Q: The target is the bacterial small ribosomal subunit protein bS20.

Target sequence: MATHKSALKRHRQNLKRRERNRQVKGGIRKGAKRVRMAVEAGDIELAQEWLAITIKRLDKAAEKGVIHKNNAARRKSRLTRLVNQAAAAQAQ

Starting antibody Fv, numbered sequentially along each chain: VH: QVQLVESGGGVVRPGRSLRLSCAASGFSLANRSMNWVRQAPGKGLEWVAYINYDGSEKYYRDSVKGRFTISRDDSKNTLYLQMNSLRTEDTAVYYCARSHPIDIGGGELAEPLDVWGLGTTVTVSS VL: DIVMTQSPLSLSVTPGEPASISCRSSQSLVASSGTNLLDWYLQKPGHSPQLLIYLASNRFSGVPDRFSGSGSGTEYTLKISRVEAEDVGVYYCMQTLQFPWTFGQGTKLEIK

Computed backbone of the complex, before any changes:
Amino acid sequence: MATHKSALKRHRQNLKRRERNRQVKGGIRKGAKRVRMAVEAGDIELAQEWLAITIKRLDKAAEKGVIHKNNAARRKSRLTRLVNQAAAAQAQ
Amino acid sequence: QVQLVESGGGVVRPGRSLRLSCAASGFSLANRSMNWVRQAPGKGLEWVAYINYDGSEKYYRDSVKGRFTISRDDSKNTLYLQMNSLRTEDTAVYYCARSHPIDIGGGELAEPLDVWGLGTTVTVSS
Amino acid sequence: DIVMTQSPLSLSVTPGEPASISCRSSQSLVASSGTNLLDWYLQKPGHSPQLLIYLASNRFSGVPDRFSGSGSGTEYTLKISRVEAEDVGVYYCMQTLQFPWTFGQGTKLEIK
Repeated sequence: MATHKSALKRHRQNLKRRERNRQVKGGIRKGAKRVRMAVEAGDIELAQEWLAITIKRLDKAAEKGVIHKNNAARRKSRLTRLVNQAAAAQAQ
Repeated sequence: QVQLVESGGGVVRPGRSLRLSCAASGFSLANRSMNWVRQAPGKGLEWVAYINYDGSEKYYRDSVKGRFTISRDDSKNTLYLQMNSLRTEDTAVYYCARSHPIDIGGGELAEPLDVWGLGTTVTVSS
Repeated sequence: DIVMTQSPLSLSVTPGEPASISCRSSQSLVASSGTNLLDWYLQKPGHSPQLLIYLASNRFSGVPDRFSGSGSGTEYTLKISRVEAEDVGVYYCMQTLQFPWTFGQGTKLEIK
């Protein structure tokens, strides 16, 4: 019986999955920070580019189960509103 | 209006140093990757150095590695190029140029140079 | 280093006629995503360079639609459908696939 080998294989797979999830979540945090920093600096063109990038990262993370779909949807909505409000303010 | 203005060029002898500045106006440097590109008299464009948006990554062409240092001071909205041990082949007009990030998938970015400065002339002659 | 080779190096065109500039790279410029990392710049006489085309085929903001880019892999082309006097200058292709980033030698466009 390969129960011991199966447990070891499952353990190694869990460690790799955990590291991947950390990297994915880190990428989302970095993207969101770059959106906020660009908005704060009044650089709407850059904010829109980083928003698009961060939305893709959130969608991919939800598809892979790294974050819940509802979490991803709320984060996308908040960041999109932030950029849209900044863009509207600049268009006076 | 978005603008980049270089300064600090001049005439110097080989072996001396110069520090170029690039002042940004109309946008914040703080979130933008930046480059130096040079053009020798009568010659084409030559990329020199790159610094990413937070200063954590810097790249240089081989002929300037160890002699030139790219840096940024985001509080002054200014990019720098410290040029040590200058050689006659470093004679050129130096431009700063702004990268614009474009998502191309796979976690990769393209970075075309969407804003260029006016240039500052460096002449290294004996 | 990726070598970028432009042809022709000089081009004299009658106003209203088309022009075509070729750029060849010593290795493929295709990123893992399938995108071609080649950009085109124009340097008008006495001026700084300006971005014309990015990622092989996308016109930068404000660039007239008479400019078009095409190509993939190691061969790229910039076309001007009807040359105007304001198009005079030196055209450069540039790869951004890997450091050091490299330009072609330039193609000087003149009016006959």

A: All the structures and binding changes here are computed predictions, not measurements.

Q: What does VH R98H/P101I do in the first round?

A: It ranks lower than the starting design. Both positions are in CDR-H3, where R98 forms a salt bridge with target E45 and P101 rests against target L46. Histidine is shorter than arginine and mostly uncharged, and isoleucine lacks proline's backbone constraint. The variant has no reliable placement on the target, and the pair cannot show which mutation is responsible. Neither is kept.

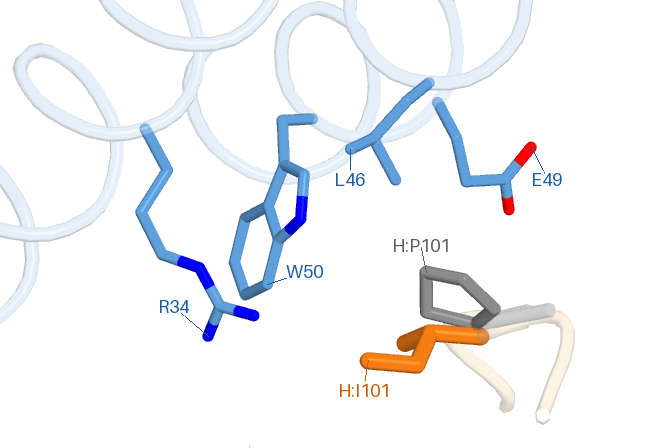
VH P101I overlaid on the earlier pose, with the old side chain in gray, the new one in orange, and target R34, L46, E49 and W50 in blue. Here and below, any dashes link polar atoms that lie close in one sampled model; the text goes by what most predictions agree on, which may be fewer bonds.

Q: What about VH D103Y, further along CDR-H3?

A: That is predicted to impair binding. VH D103 lies against target I53 and pairs with the positive charge of target K56. Tyrosine removes the negative charge and adds a large ring. Either could matter, but the new pose is too uncertain to tell.

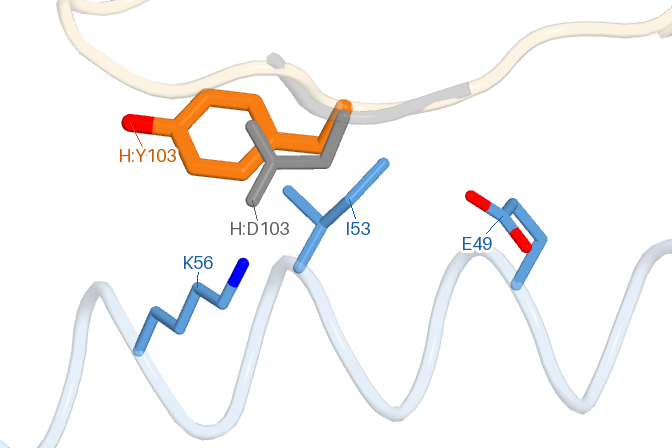
VH D103Y overlaid on the earlier pose, near target E49, I53 and K56.

Q: And VH P101I by itself?

A: It ranks lower too, so this mutation is unfavorable even with VH R98 intact. The proline touches target L46, while the isoleucine variant gives no dependable interface. Since both residues are nonpolar, the difference may lie in proline's compact shape or its hold on the loop backbone.

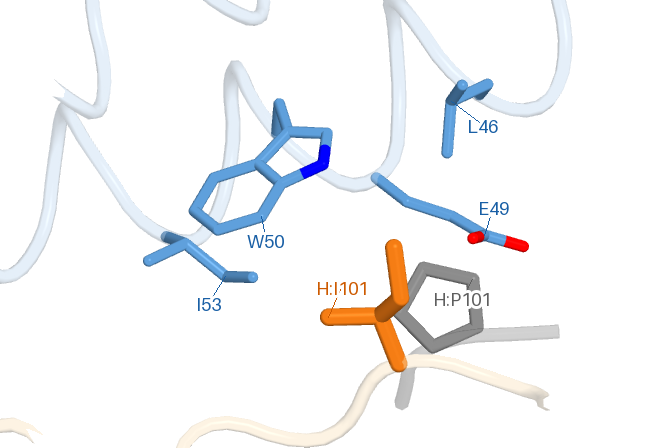
VH P101I with target L46, E49, W50 and I53.

Q: How does VH N31Y, in CDR-H1, fare?

A: It is predicted to impair binding, so the starting sequence remains the working design. VH N31 sits against target M37 and hydrogen bonds to its backbone. A tyrosine probably cannot reproduce that short polar contact, although where the ring would go is unresolved.

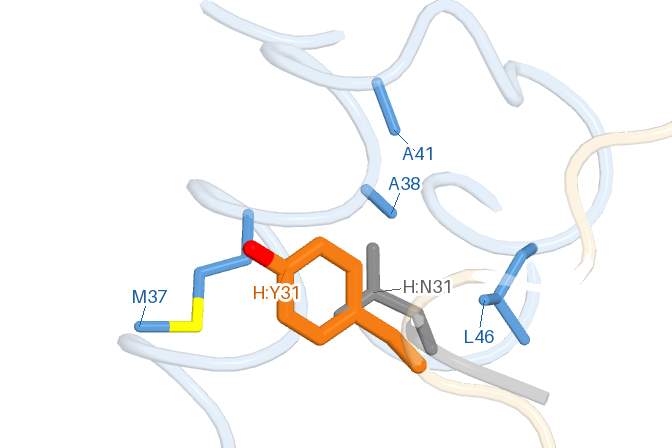
VH N31Y with target M37, A38, A41 and L46.

Q: What happens with VH L109Y, in CDR-H3?

A: It ranks far higher and becomes the working design. The leucine contacts only target W50, whereas the tyrosine reaches both W50 and I53. A broad aromatic ring is well suited to covering these nonpolar side chains on neighboring turns of a helix.

Other parts of the loop gain contacts as well. VH P101 now meets target W50, VH D103 meets target A52, and the backbone of VH G107 hydrogen bonds to target R57. This suggests that the tyrosine helps seat the whole loop.

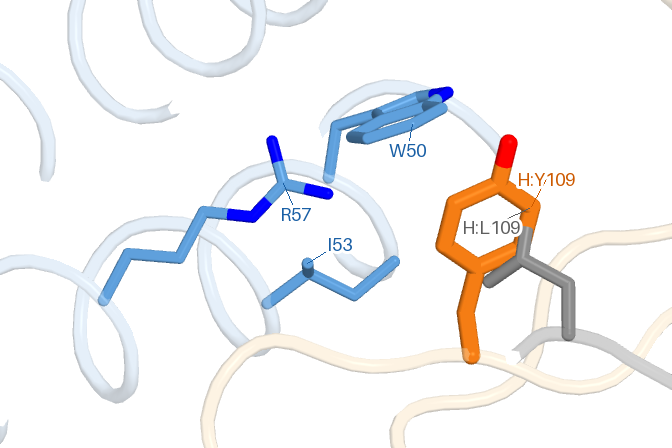
VH L109Y with target W50, I53 and R57.

Q: With VH Y109 in place, what does VH D103Y do?

A: It is predicted to impair binding severely. The aspartate here touches target A52 and I53 and keeps its salt bridge to target K56, while the variant cannot be placed with confidence. Tyrosine is thus disfavored at this position in both backgrounds.

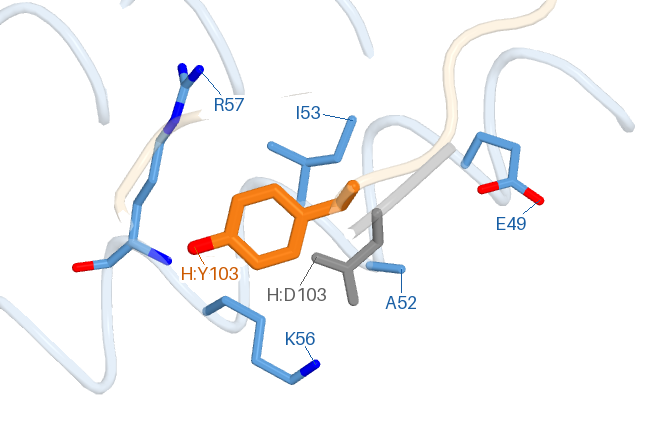
VH D103Y overlaid on the earlier pose, near target E49, A52, I53, K56 and R57.

Q: And VH P101I on this working design?

A: It ranks far lower. The proline now nestles against both target L46 and W50, and no trustworthy pose emerges with isoleucine. That again fits a need for proline's shape or rigidity.

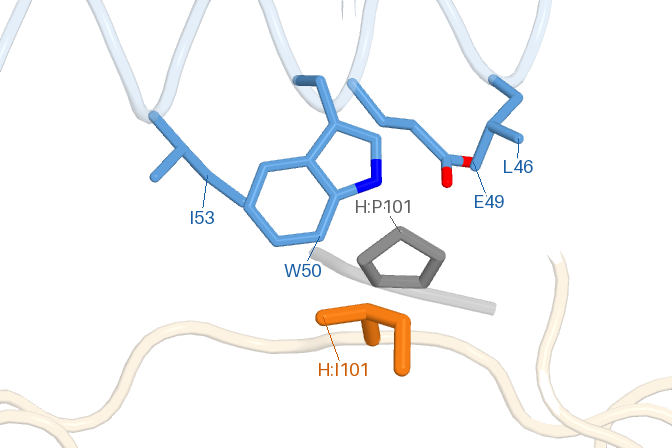
VH P101I beside target L46, E49, W50 and I53.

Q: What comes of combining VH N31D/P101I?

A: The pair is predicted to impair binding greatly. It changes the asparagine touching target M37 and the proline touching target L46 and W50, and the resulting interface is uncertain. Because VH P101I alone already ranks far lower, this round says little about aspartate at VH position 31.

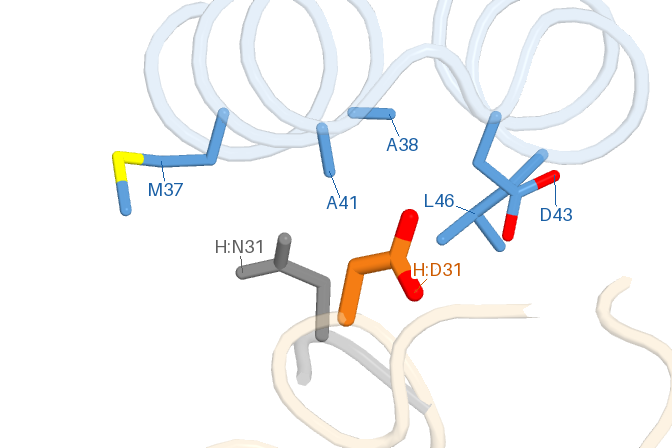
VH N31D overlaid on the earlier pose, near target M37, A38, A41, D43 and L46.

Q: How about VH R98H alone?

A: It ranks far below the working design. The arginine makes a salt bridge with target E45, and a shorter, largely neutral histidine is unlikely to replace it. That is an inference from the old contact, since the variant has no well-defined pose.

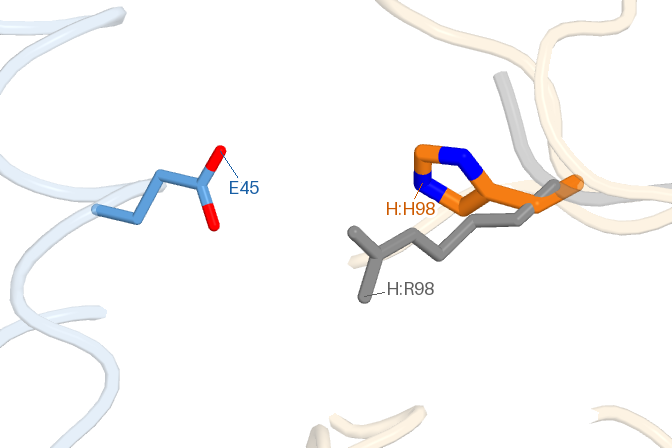
VH R98H with target E45.

Q: What is the effect of VH Y109F?

A: It is predicted to impair binding sharply, so the tyrosine stays. Phenylalanine retains the ring that lies against target W50 and I53, yet gives no reliable complex. The missing hydroxyl appears to matter, but the tyrosine shows no hydrogen bond to the target, so the contacts do not explain why.

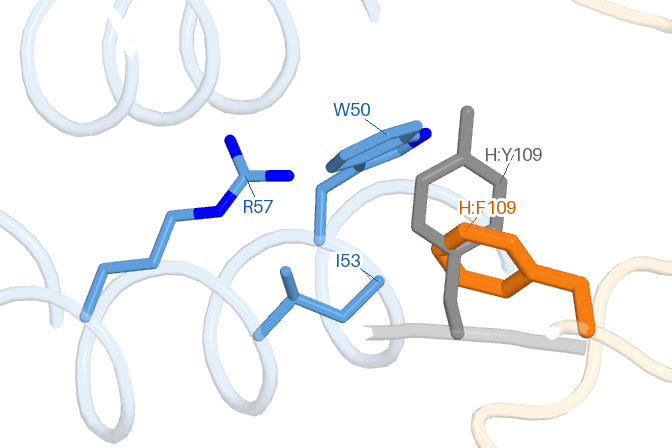
VH Y109F with target W50, I53 and R57.

Q: And VH D103E?

A: This ranks higher and joins VH L109Y in the working design. Glutamate keeps the negative charge and adds one methylene. It still touches target A52 and I53, but lies against target K56 without the salt bridge that aspartate makes. The gain may come from a better fit of the longer side chain along the helix. Together with the tyrosine results, this suggests a preference for a slim acidic residue, with the salt bridge itself dispensable.

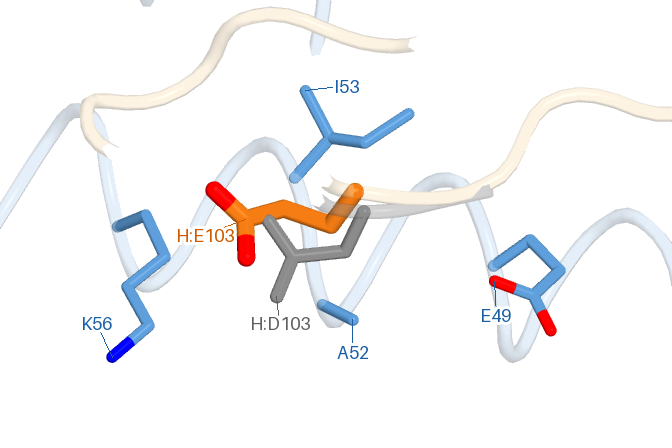
VH D103E with target E49, A52, I53 and K56.

Q: What does VH N31E do from there?

A: It ranks far lower. In the current working design, VH N31 hydrogen bonds to target R34 as well as to the backbone of target M37, and it still rests against M37. Glutamate might seem a natural partner for an arginine, but it is longer than asparagine and lacks the amide's hydrogen bond donor. Those differences may account for the drop, though the new contacts cannot be established.

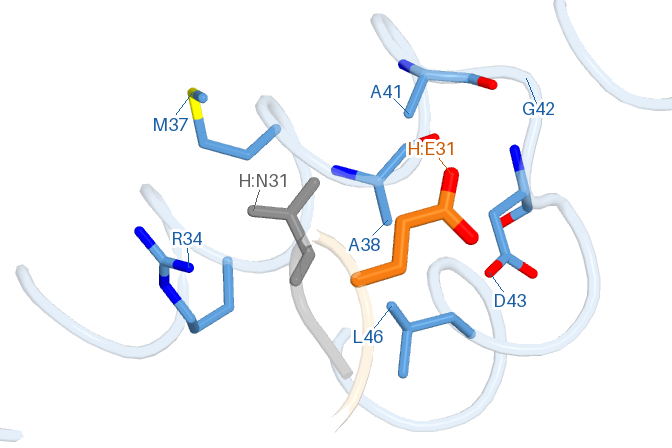
VH N31E overlaid on the earlier pose, near target R34, M37, A38, A41, D43 and L46.

Q: And VH N31M?

A: Methionine is also predicted to impair binding heavily, and its pose is unsettled. It could in principle offer nonpolar contact to target M37, but it cannot stand in for the amide's hydrogen bonds. Hydrophobicity alone seems insufficient here.

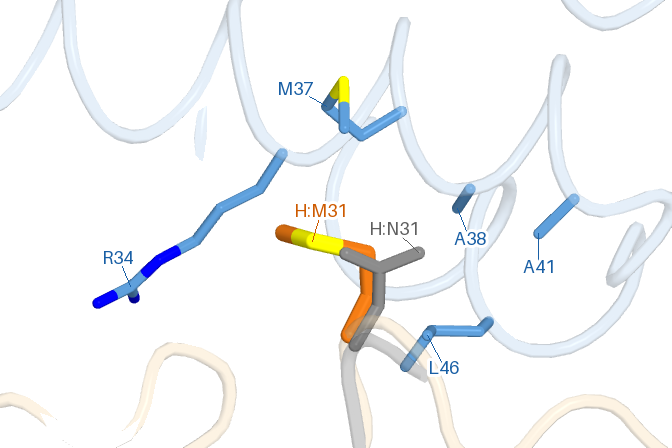
VH N31M with target R34, M37, A38, A41 and L46.

Q: What happens with VH Y109L, which restores the original residue?

A: It ranks far lower. Leucine keeps the contact with target W50 but no longer reaches target I53. Elsewhere, VH N31 loses its hydrogen bond to target R34, VH Y53 in CDR-H2 parts from target W50, and VH E103 parts from target A52. Losses across all three VH loops support the idea that the tyrosine steadies the wider interface.

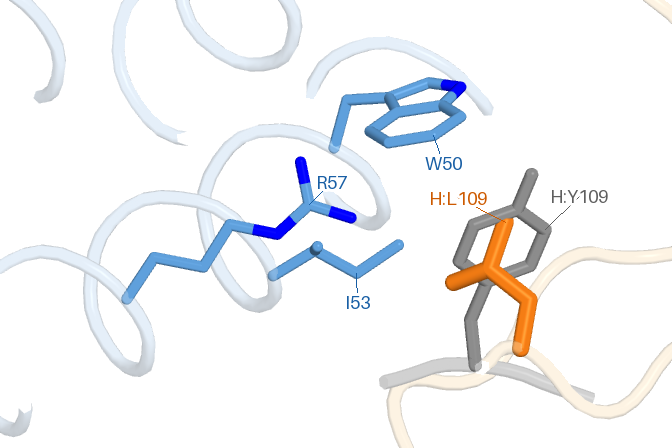
VH Y109L with target W50, I53 and R57.

Q: How does VH R98H fare now that VH E103 is present?

A: It is again predicted to impair binding strongly, with no credible placement for the variant. In this working design the arginine only grazes target E45, so direct contact does not explain so large a drop. Its charge near that acidic residue, or its support for the base of CDR-H3, may contribute.

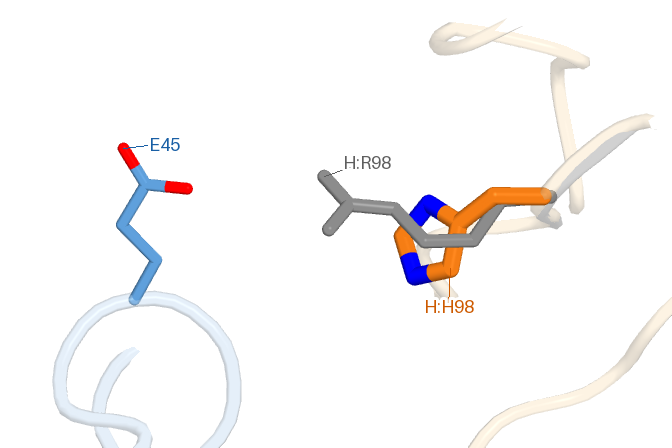
VH R98H overlaid on the earlier pose, near target E45.

Q: What about VH G107S, in CDR-H3?

A: That ranks far lower. The glycine backbone hydrogen bonds to target R57, whereas serine only brushes target R57 and K60. VH N31 also loses its hydrogen bond to the backbone of target M37. Glycine may permit a turn or a close approach that even a small side chain disturbs.

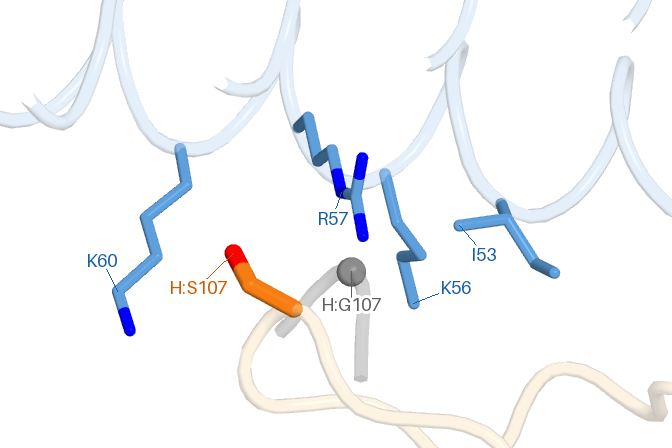
VH G107S with target I53, K56, R57 and K60.

Q: And VH S28G/N31R, both in CDR-H1?

A: Together they are predicted to impair binding greatly, and neither is kept. VH S28 has only a glancing contact with target D43, while VH N31 hydrogen bonds to target R34 and M37. Arginine would bring a long, positive side chain near target R34, and glycine could loosen the loop. With an uncertain pose and neither mutation tried alone, their effects cannot be separated.

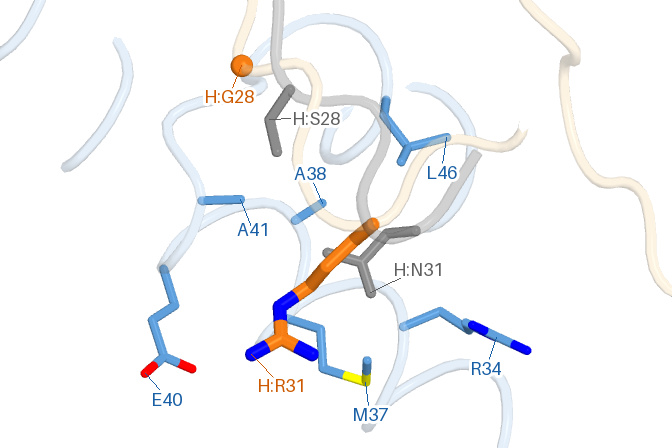
VH S28G/N31R with target R34, M37, A38, E40, A41 and L46.

Q: What does VH H100R/I102R do in CDR-H3?

A: It is predicted to improve binding, and both mutations enter the working design. VH H100 lies against target E45 and E49, and arginine keeps those contacts while adding salt bridges to both. VH I102 hardly reaches target E49, whereas arginine lies alongside it and forms a salt bridge. Long, positive side chains plausibly suit this acidic stretch of helix, though the gain cannot be assigned to either mutation alone.

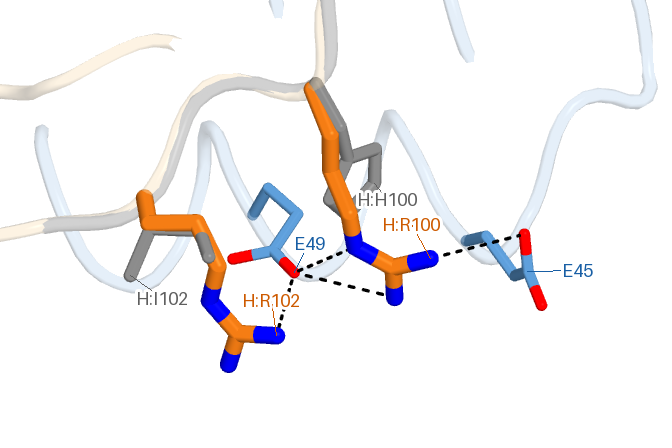
VH H100R/I102R with target E45 and E49.

Q: Which design ranks highest overall?

A: The one carrying VH H100R/I102R/D103E/L109Y, with VL unchanged. It ranks far higher than the start, and its interface is predicted with confidence.

Its sequence is: VH: QVQLVESGGGVVRPGRSLRLSCAASGFSLANRSMNWVRQAPGKGLEWVAYINYDGSEKYYRDSVKGRFTISRDDSKNTLYLQMNSLRTEDTAVYYCARSRPREIGGGEYAEPLDVWGLGTTVTVSS VL: DIVMTQSPLSLSVTPGEPASISCRSSQSLVASSGTNLLDWYLQKPGHSPQLLIYLASNRFSGVPDRFSGSGSGTEYTLKISRVEAEDVGVYYCMQTLQFPWTFGQGTKLEIK

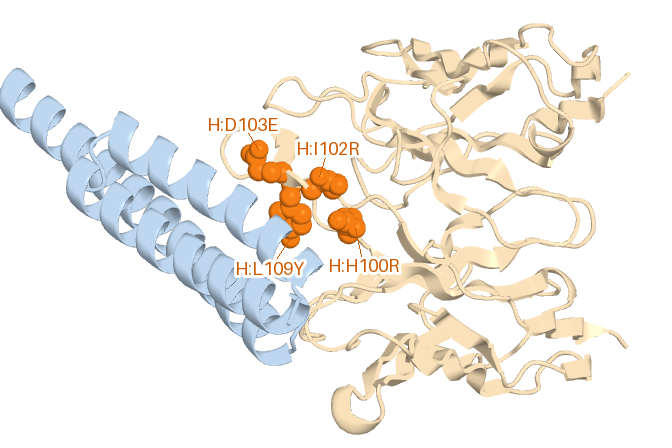
The whole final complex, with the target in pale blue, the binder in pale orange, and the side chains that differ from the start as orange spheres.

Q: What does this target want from a binder?

A: The predictions favor a CDR-H3 that follows the changing chemistry of the target helix. At the acidic end, target E45 and E49 are matched by arginine at VH 98 and by the arginine pair at VH 100 and 102. VH D114 leaves a like charge near target E45, but no round tests its effect.

In the nonpolar middle, the favored residues are proline at VH 101, against target L46 and W50, and tyrosine at VH 109, across target W50 and I53. That tyrosine brings the largest predicted gain. Toward the basic end, glutamate at VH 103 fits along target A52, I53 and K56, and glycine at VH 107 offers its backbone to target R57.

Outside that loop, the predictions favor the small amide of VH N31 beside target R34 and M37. VH R32 pairs with target D43 and touches target L46, and VH Y53 rests against target R34 and W50, although neither position is varied.

The changes to avoid, on these predictions, are histidine at VH 98, isoleucine at VH 101, tyrosine at VH 103, serine at VH 107, and longer or bulkier side chains at VH 31. At VH 109, neither leucine nor even phenylalanine substitutes for tyrosine.